# Reading a minibinder's interface with a MarR family regulator

The target is a DNA-binding MarR family transcriptional regulator from Micrococcaceae: MNELRHPAPPADRNDDIGVLEDQLSLLWRQSRSNAHQIARRVHPDIEPGAYGLLATLQRCGQLRLTELATEIGVGKPSLSRQISMLEKLGVVSKTADPSDGRAQALSLTPSGLDKLTAAQGARREIFHGILEEWDDSELADLGRLLTKLNESYRGHRDQQA

The starting binder has 63 residues in three helices: MSEEEFAKLLASIFIREHKEEVKESKDGSEEKKDLIRMENNSFLYQMFDPKFASKTIKIVKSQ

The predicted pose of the binder on its target:
């Protein structure tokens, strides 16, 4: 009897959070696909998850295997197998640590770094191409809102004002 | 949204995506699960401040 006299459901905070969750999940999946494409441009035999390993070594320069495993939250055996493959592909240098027989010092090779940097540049160009159709105001609004989100976390924790 | 609330949101998305990807892989080995984790961690470190990404990963591990 009463179904057609209801107004449109009111927007509320939970609906807005739900939209945010859905969009973040979509971006998560797209970003994984892009990261996989970057890794394969470094070398076609690289596994999908290797981008995070490569990007972490690029950022940090050199890490022990245990440090890298902690940084990315995975087991040392799985990481060691991926690193050995990357070493065979000429992308990562691996040096044994004599103070711990299973510890390894890891870094990108010069070739691996060059290929990673080139692949990241190519992805950046594709990203810019996708955004060419956006209004400048839309880009500014998105950048402002994402900056606000990130700054809220830093300010809330560091400044408690 | 507080830092804790947002980190929990990202952690819940991480856990959901990880479970879905593990099911889609048809390979339940710990090595495959770790590979999928490495892929998901790449998103956090690509998109967010490293300290916040690390905090989110710690929340995932605590569950």
């Amino acid at each position: 009897m009463n179904e057609l006299r209801h107004p449109a459901p009111p927007a509320d905070r939970n609906d807005d959070i739900g939209v945010l969750e859905d969009q973040l999940s979509l971006l998560w999946r797209q970003s994984r696909s892009n990261a996989h494409q970057i890794a394969r441009r470094v070398h076609p035999d690289i596994e999908p998850g290797a981008y995070g390993l490569l990007a972490t070594l690029q950022r940090c320069g050199q890490l022990r295997l245990t440090e890298l495993a902690t940084e990315i939250g995975v087991g040392k055996p799985s990481l060691s197998r991926q690193i050995s493959m990357l070493e065979k592909l000429g992308v990562v240098s691996k040096t044994a640590d004599p103070s711990d027989g299973r510890a390894q010092a890891l870094s990108l090779t010069p070739s691996g770094l060059d290929k990673l940097t080139a692949a990241q540049g190519a992805r950046r160009e594709i990203f810019h191409g996708i955004l060419e159709e956006w209004d400048d105001s839309e880009l500014a609004d998105l950048g402002r809102l994402l900056t606000k989100l990130n700054e809220s976390y830093r300010g809330h924790r560091d400044q408690q004002a | 949204m507080s830092e804790e609330e947002f980190a929990k949101l990202l952690a819940s998305i991480f856990i959901r995506e990880h479970k879905e990807e593990v099911k889609e892989s048809k390979d339940g080995s710990e090595e495959k699960k770790d590979l999928i984790r490495m892929e998901n961690n790449s998103f956090l470190y690509q998109m967010f401040d490293p300290k916040f990404a690390s905090k989110t990963i710690k929340i995932v591990k605590s569950q």

The site is mostly helical. It includes the target's stretch from Leu24 to Ala39, the region from Pro48 to Arg59, the turn around Gly73 with the helix that follows, and a distal patch around Tyr153. All structures and binding effects here are computed, not measured. Every mutation is made in the binder, and each mutant is compared with the template, the best design up to that point.

## Helices 2 and 3

Lys51 to Asp: good idea or bad idea for binding?

Result: Neither, really; predicted binding holds steady. Lys51, in helix 3, has no stable target contact, and Asp only grazes the target's Arg59. The pose shifts, with binder Ser42 gaining contacts while Glu3, Leu9 and Met38 lose some. The charge reversal is not kept.

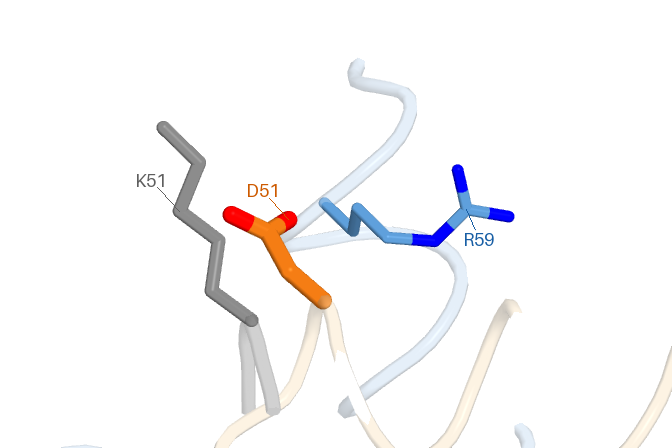
Lys51 to Asp near target Arg59, with the old binder laid onto the new pose; the old side chain is gray, the new one orange and target residues blue. Only one of the repeated predictions is pictured each time, with dashes for its possible hydrogen bonds; the text goes by what most predictions agree on, which may be fewer bonds.

Does the Leu44 to Phe mutant bind more tightly than the template?

Result: No, predicted binding is essentially unchanged. Leu44, in helix 2, rests against the target's Trp28. An aromatic ring could do likewise, but the mutant's pose is too uncertain to tell. Leu stays.

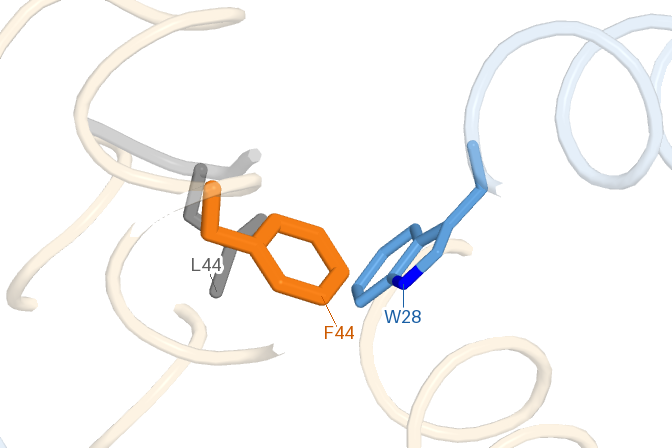
Leu44 to Phe beside target Trp28, laid onto the earlier pose.

Does Asn40 to Asp compromise binding?

Result: Yes, it is predicted to. Asn40, in helix 2, lies against the target's Trp28 and hydrogen-bonds to it. The mutant cannot be placed reliably, but a charge may be costly where a neutral amide sat beside the indole ring. Asn stays.

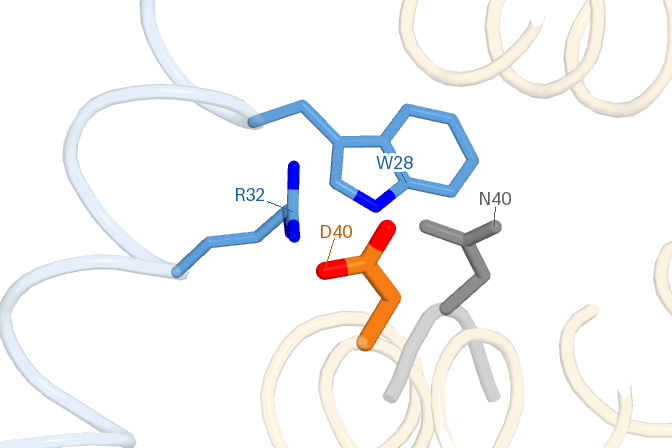
Asn40 to Asp with target Trp28 and Arg32.

Met38 to Phe with Gln46 to Ile: good idea or bad?

Result: Bad idea; modelled binding drops. In helix 2, Met38 fits among the target's Ile72, Val74 and Gln82, while Gln46 meets target Tyr51. A rigid ring and a branched chain may fit less well than these flexible residues, but the pose is uncertain and neither mutation can be blamed alone. Both are dropped.

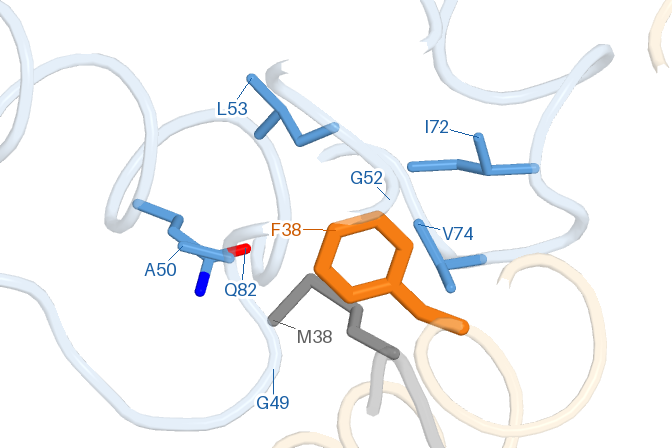
Met38 to Phe among target Gly49, Leu53, Ile72, Val74 and Gln82.

## The distal patch and the Trp28 face

Does the Glu3 to Ile mutant bind more tightly?

Result: No, computed binding is about the same. Glu3, early in helix 1, touches the target's Tyr153. A greasier side chain might seem to suit that ring, but no gain or dependable pose emerges. Glu stays.

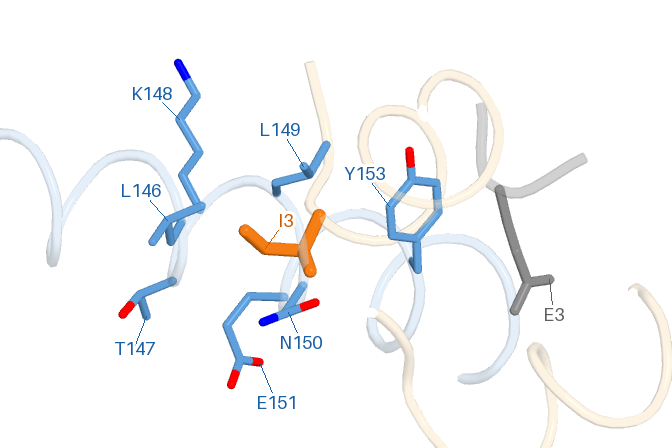
Glu3 to Ile near target Leu149, Asn150 and Tyr153, laid onto the earlier pose.

Does Asp49 to Glu compromise binding?

Result: No, it is predicted to match the template. Asp49, in a loop, forms a salt bridge with the target's Arg154, whereas the longer Glu finds no lasting partner. The pose shifts: binder Glu3 and Phe6 leave target Tyr153, while binder Leu9, Asn41 and Ser42 gain contacts that may compensate. Asp stays.

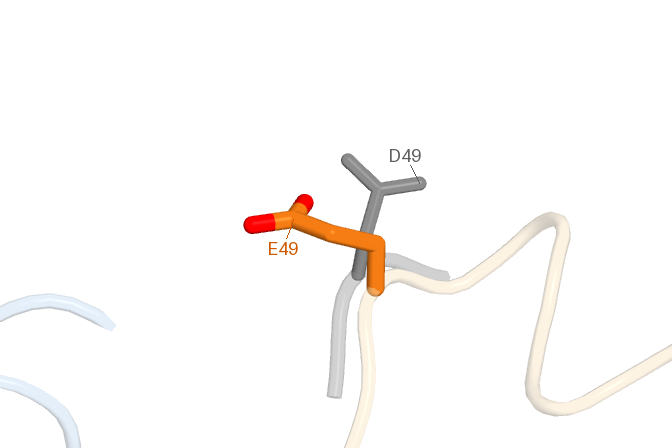
Asp49 to Glu, with the old binder laid onto the new pose and no target residue close enough to draw.

Glu30 to Tyr with Phe43 to Tyr: good idea or bad?

Result: Bad idea; predicted affinity falls. Both sit in helix 2, where Glu30 only brushes the target's Ser78 and Phe43 lies against target Trp28 and Ser31. An added hydroxyl at 43 could be hard to accommodate, but the pose is unresolved and position 30 may contribute. Neither is kept.

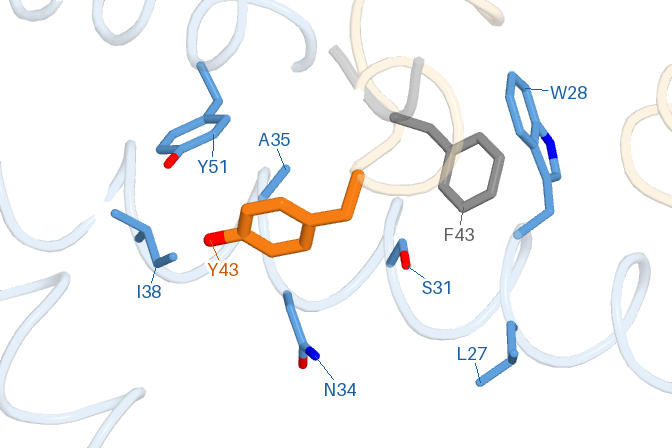
Phe43 to Tyr with target Trp28, Ser31, Ala35 and Tyr51.

Does the Leu10 to Met mutant bind more tightly?

Result: No, modelled binding is essentially unchanged. Leu10, in helix 1, scarcely reaches the target's Leu24 and Trp28. The longer Met does settle against Trp28, yet that contact apparently adds little. Leu stays.

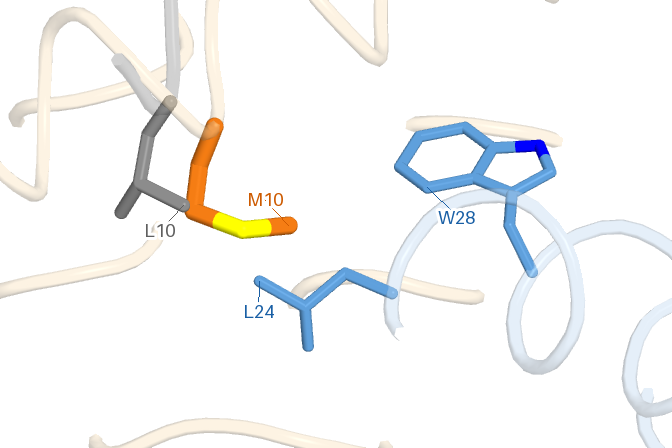
Leu10 to Met with target Leu24 and Trp28.

Does Ile13 to Asp compromise binding?

Result: Yes, the prediction is weaker. Ile13, in helix 1, covers the target's Glu21, Leu24, Ser25 and Trp28. The mutant's placement is uncertain, but a carboxylate would plausibly be unwelcome against nonpolar side chains and near the acidic Glu21. Ile stays.

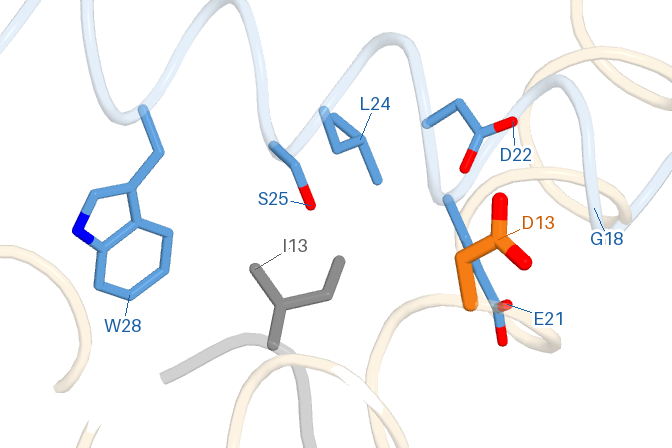
Ile13 to Asp near target Glu21, Leu24, Ser25 and Trp28, laid onto the earlier pose.

## The Gly73 turn and helix 1

Lys61 to Leu: good idea or bad?

Result: Good idea; predicted affinity rises sharply. Lys61, in helix 3, touches the target's Gly73, and Leu reaches both Gly73 and Ile72, probably covering nonpolar surface better than a charged chain can. Binder Arg37 also gains target Gly73, and binder Tyr45 meets target Ala55 and hydrogen-bonds to Arg59. Binder Glu3, Phe6 and Phe52 lose their contacts with target Tyr153. This mutant becomes the template.

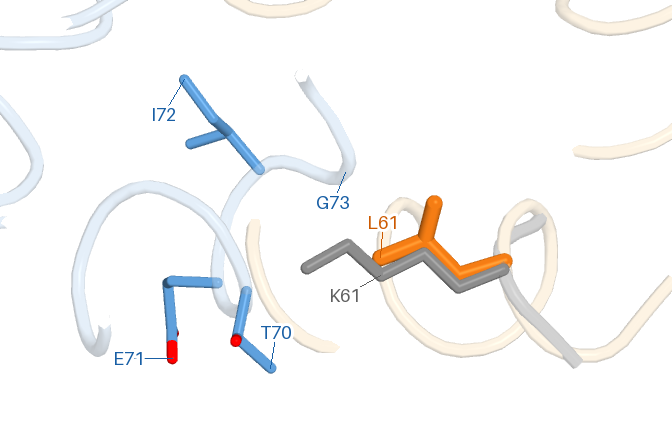
Lys61 to Leu with target Thr70, Glu71, Ile72 and Gly73, the old binder laid onto the new pose.

Does the Lys26 to Gly mutant bind more tightly?

Result: No, computed binding stays level. This loop position makes no consistent target contact with either residue, which likely explains the indifference. Lys stays.

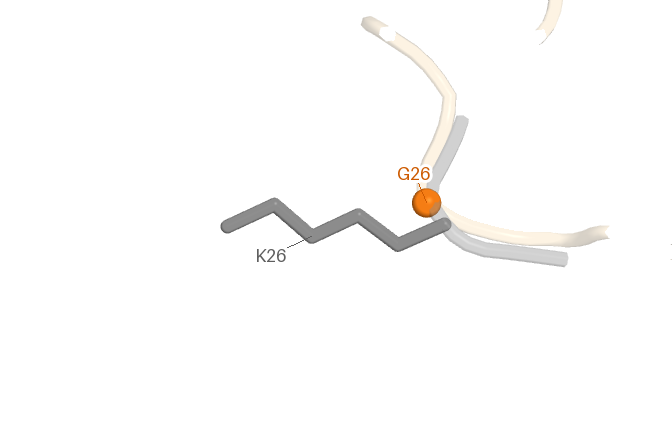
Lys26 to Gly, with no target residue close enough to draw.

Does Asn41 to Val compromise binding?

Result: No, it is a predicted improvement. Asn41, in helix 2, hydrogen-bonds to the backbone of the target's Ile72, whereas Val makes nonpolar contact with that residue. Binder Arg37 takes up a hydrogen bond to the same backbone, giving up its packing against target Gly73. The interface thus seems to gain hydrophobic contact while keeping the backbone satisfied. Val41 joins the template.

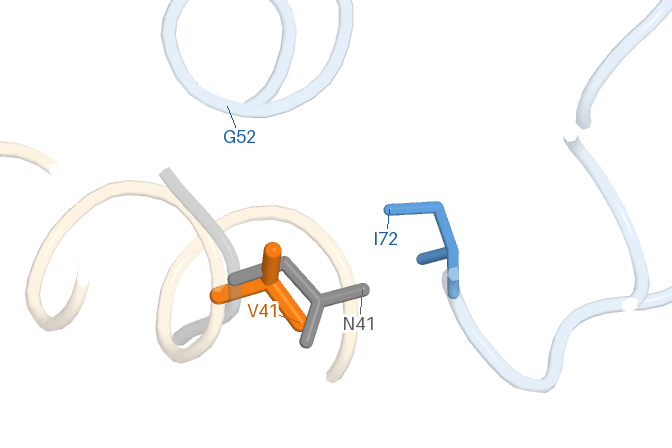
Asn41 to Val with target Gly52 and Ile72.

Phe6 to Trp with Ile13 to Thr: good idea or bad?

Result: Neither; predicted binding holds steady. The pose shifts, and in helix 1 position 6 trades the target's Tyr153 for Asn150. Thr13 retains target Trp28 but loses Leu24 and Ser25. A small, uncharged branched residue may be tolerable at 13 where Asp is not, though Trp6 could be masking a cost. Neither is kept.

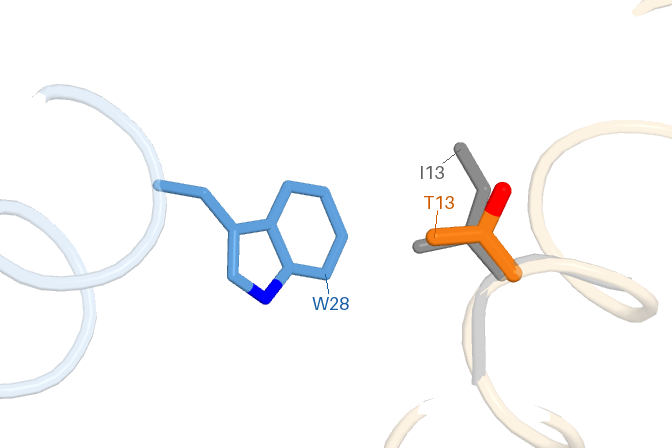
Ile13 to Thr beside target Trp28, with the old binder laid onto the new pose.

Does the Leu9 to Phe mutant bind more tightly?

Result: Yes, it is predicted to. Leu9, in helix 1, contacts the target's Glu21, while Phe lies against target Asn150 and Tyr153, where a broad ring may find a better partner. Binder Ser42 gains a hydrogen bond to the backbone of target Pro48, and binder Arg37 loses its bond to target Ile72. Phe9 is carried forward.

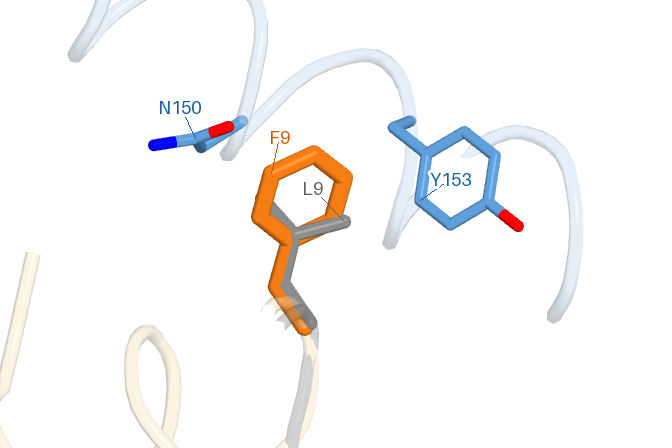
Leu9 to Phe with target Asn150 and Tyr153, the old binder laid onto the new pose.

## Around Tyr51, Tyr153 and Ser78

Does Gln46 to Met with Ser54 to Ala compromise binding?

Result: No, modelled binding improves. In this template, Gln46 of helix 2 sits among the target's Ala35, Ile38 and Tyr51 and hydrogen-bonds to the Ala35 backbone. Met gives up that bond, retains the packing and adds target Ala39, while its own backbone still bonds to target Arg123. In helix 3, Ala54 stays against target Arg59 without the hydrogen bond Ser made.

A flexible nonpolar chain plausibly suits the pocket around 46 better than Gln or the branched Ile tried earlier. Neither replacement is tested alone, however, so the credit belongs to this pair. Both enter the template.

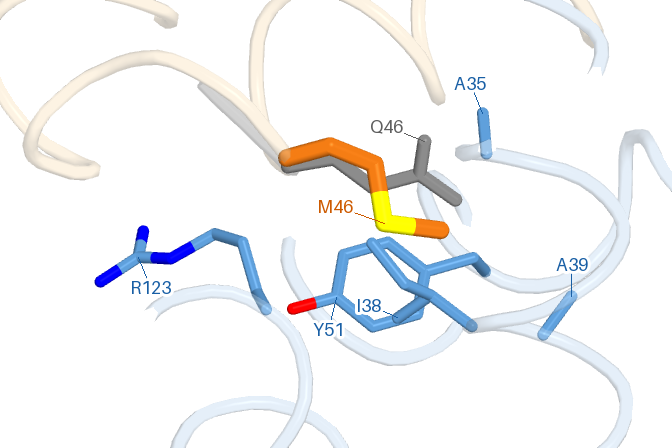
Gln46 to Met among target Ala35, Ile38, Ala39, Tyr51 and Arg123.

Ser12 to Asp: good idea or bad?

Result: Neither; computed affinity is much the same. Ser12, in helix 1, has no regular partner, and Asp merely skims the target's Tyr153, forming no salt bridge with nearby arginines. Ser stays.

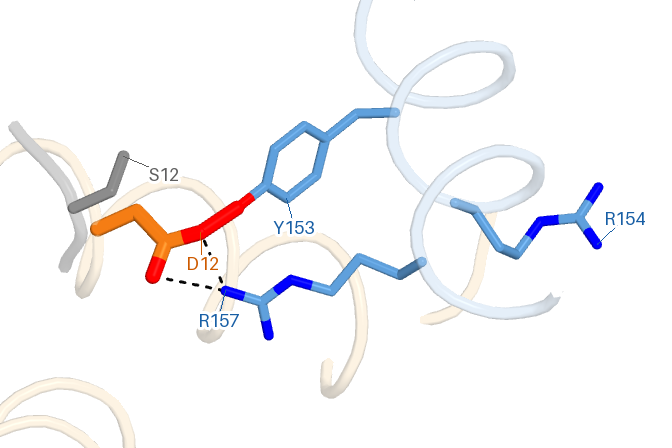
Ser12 to Asp near target Tyr153, Arg154 and Arg157.

Does the mutant with Met1 to Thr and Asp34 to Leu bind more tightly?

Result: No, predicted binding is far weaker. Thr1 loses the contact that the terminal Met makes with the target's Glu151. Asp34, in helix 2, hydrogen-bonds to target Ser78 and the Gly75 backbone. Leu keeps the packing against target Val74 and Ser78 and adds Leu79 and Gln82, but cannot make those bonds.

Binder Met38 also loses target Val74 and Ser78, and new contacts from binder Glu21, Glu31 and Val41 do not make up the difference. Losing the polar anchor at 34 is the likelier cause, though the mutations are not separated. Both are dropped.

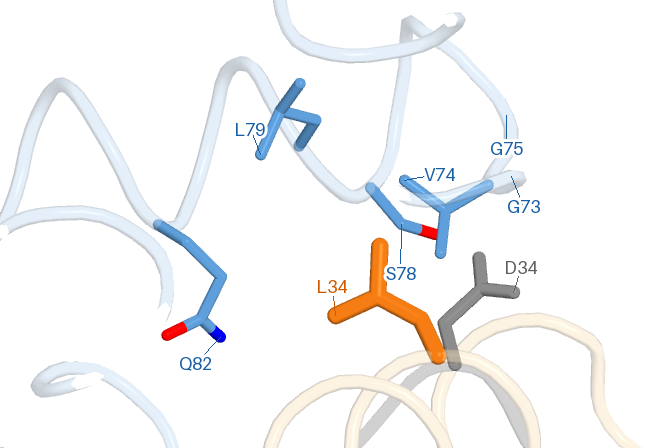
Asp34 to Leu with target Val74, Gly75, Ser78, Leu79 and Gln82.

## The whole interface

The best design carries Leu9 to Phe, Asn41 to Val, Gln46 to Met, Ser54 to Ala and Lys61 to Leu. It is predicted to bind far better than the start, with a confidently modelled interface.

Its sequence is: MSEEEFAKFLASIFIREHKEEVKESKDGSEEKKDLIRMENVSFLYMMFDPKFAAKTIKIVLSQ

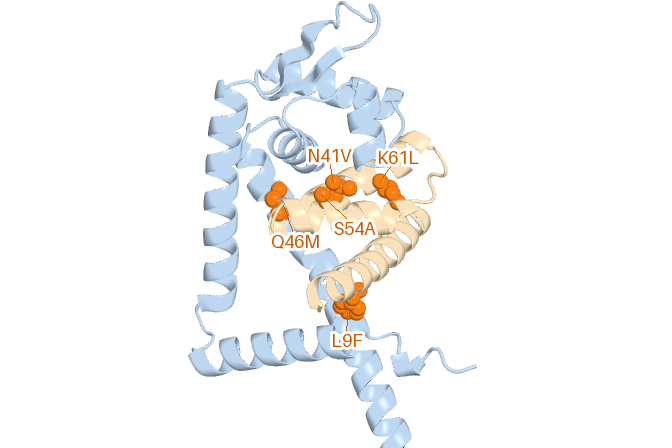
The final complex, with the target pale blue, the binder pale orange and side chains that differ from the start as orange spheres.

The predictions favor nonpolar binder residues beside the target's Ile72: Leu at 61, which gives the largest gain, and Val at 41. They also favor an aromatic ring at 9 against target Tyr153 and, as a pair, Met46 in the pocket by target Tyr51 with Ala54.

The target's Trp28 appears to want uncharged neighbors, supplied by binder Ile13, Phe14, Asn40 and Phe43. Binder Asp34 and Met38 look worth preserving as a hydrogen-bond acceptor and a flexible filler, although the evidence comes from double mutants. Binder Glu17, Glu21, Glu31 and Glu39 form salt bridges with target arginines, but their importance is untested.

The predictions argue against Asp at 13 or 40 and, more tentatively, against Leu at 34, Phe at 38 or Tyr at 43. The mutations tried at peripheral positions 3, 12, 26, 49 and 51 offer no predicted gain.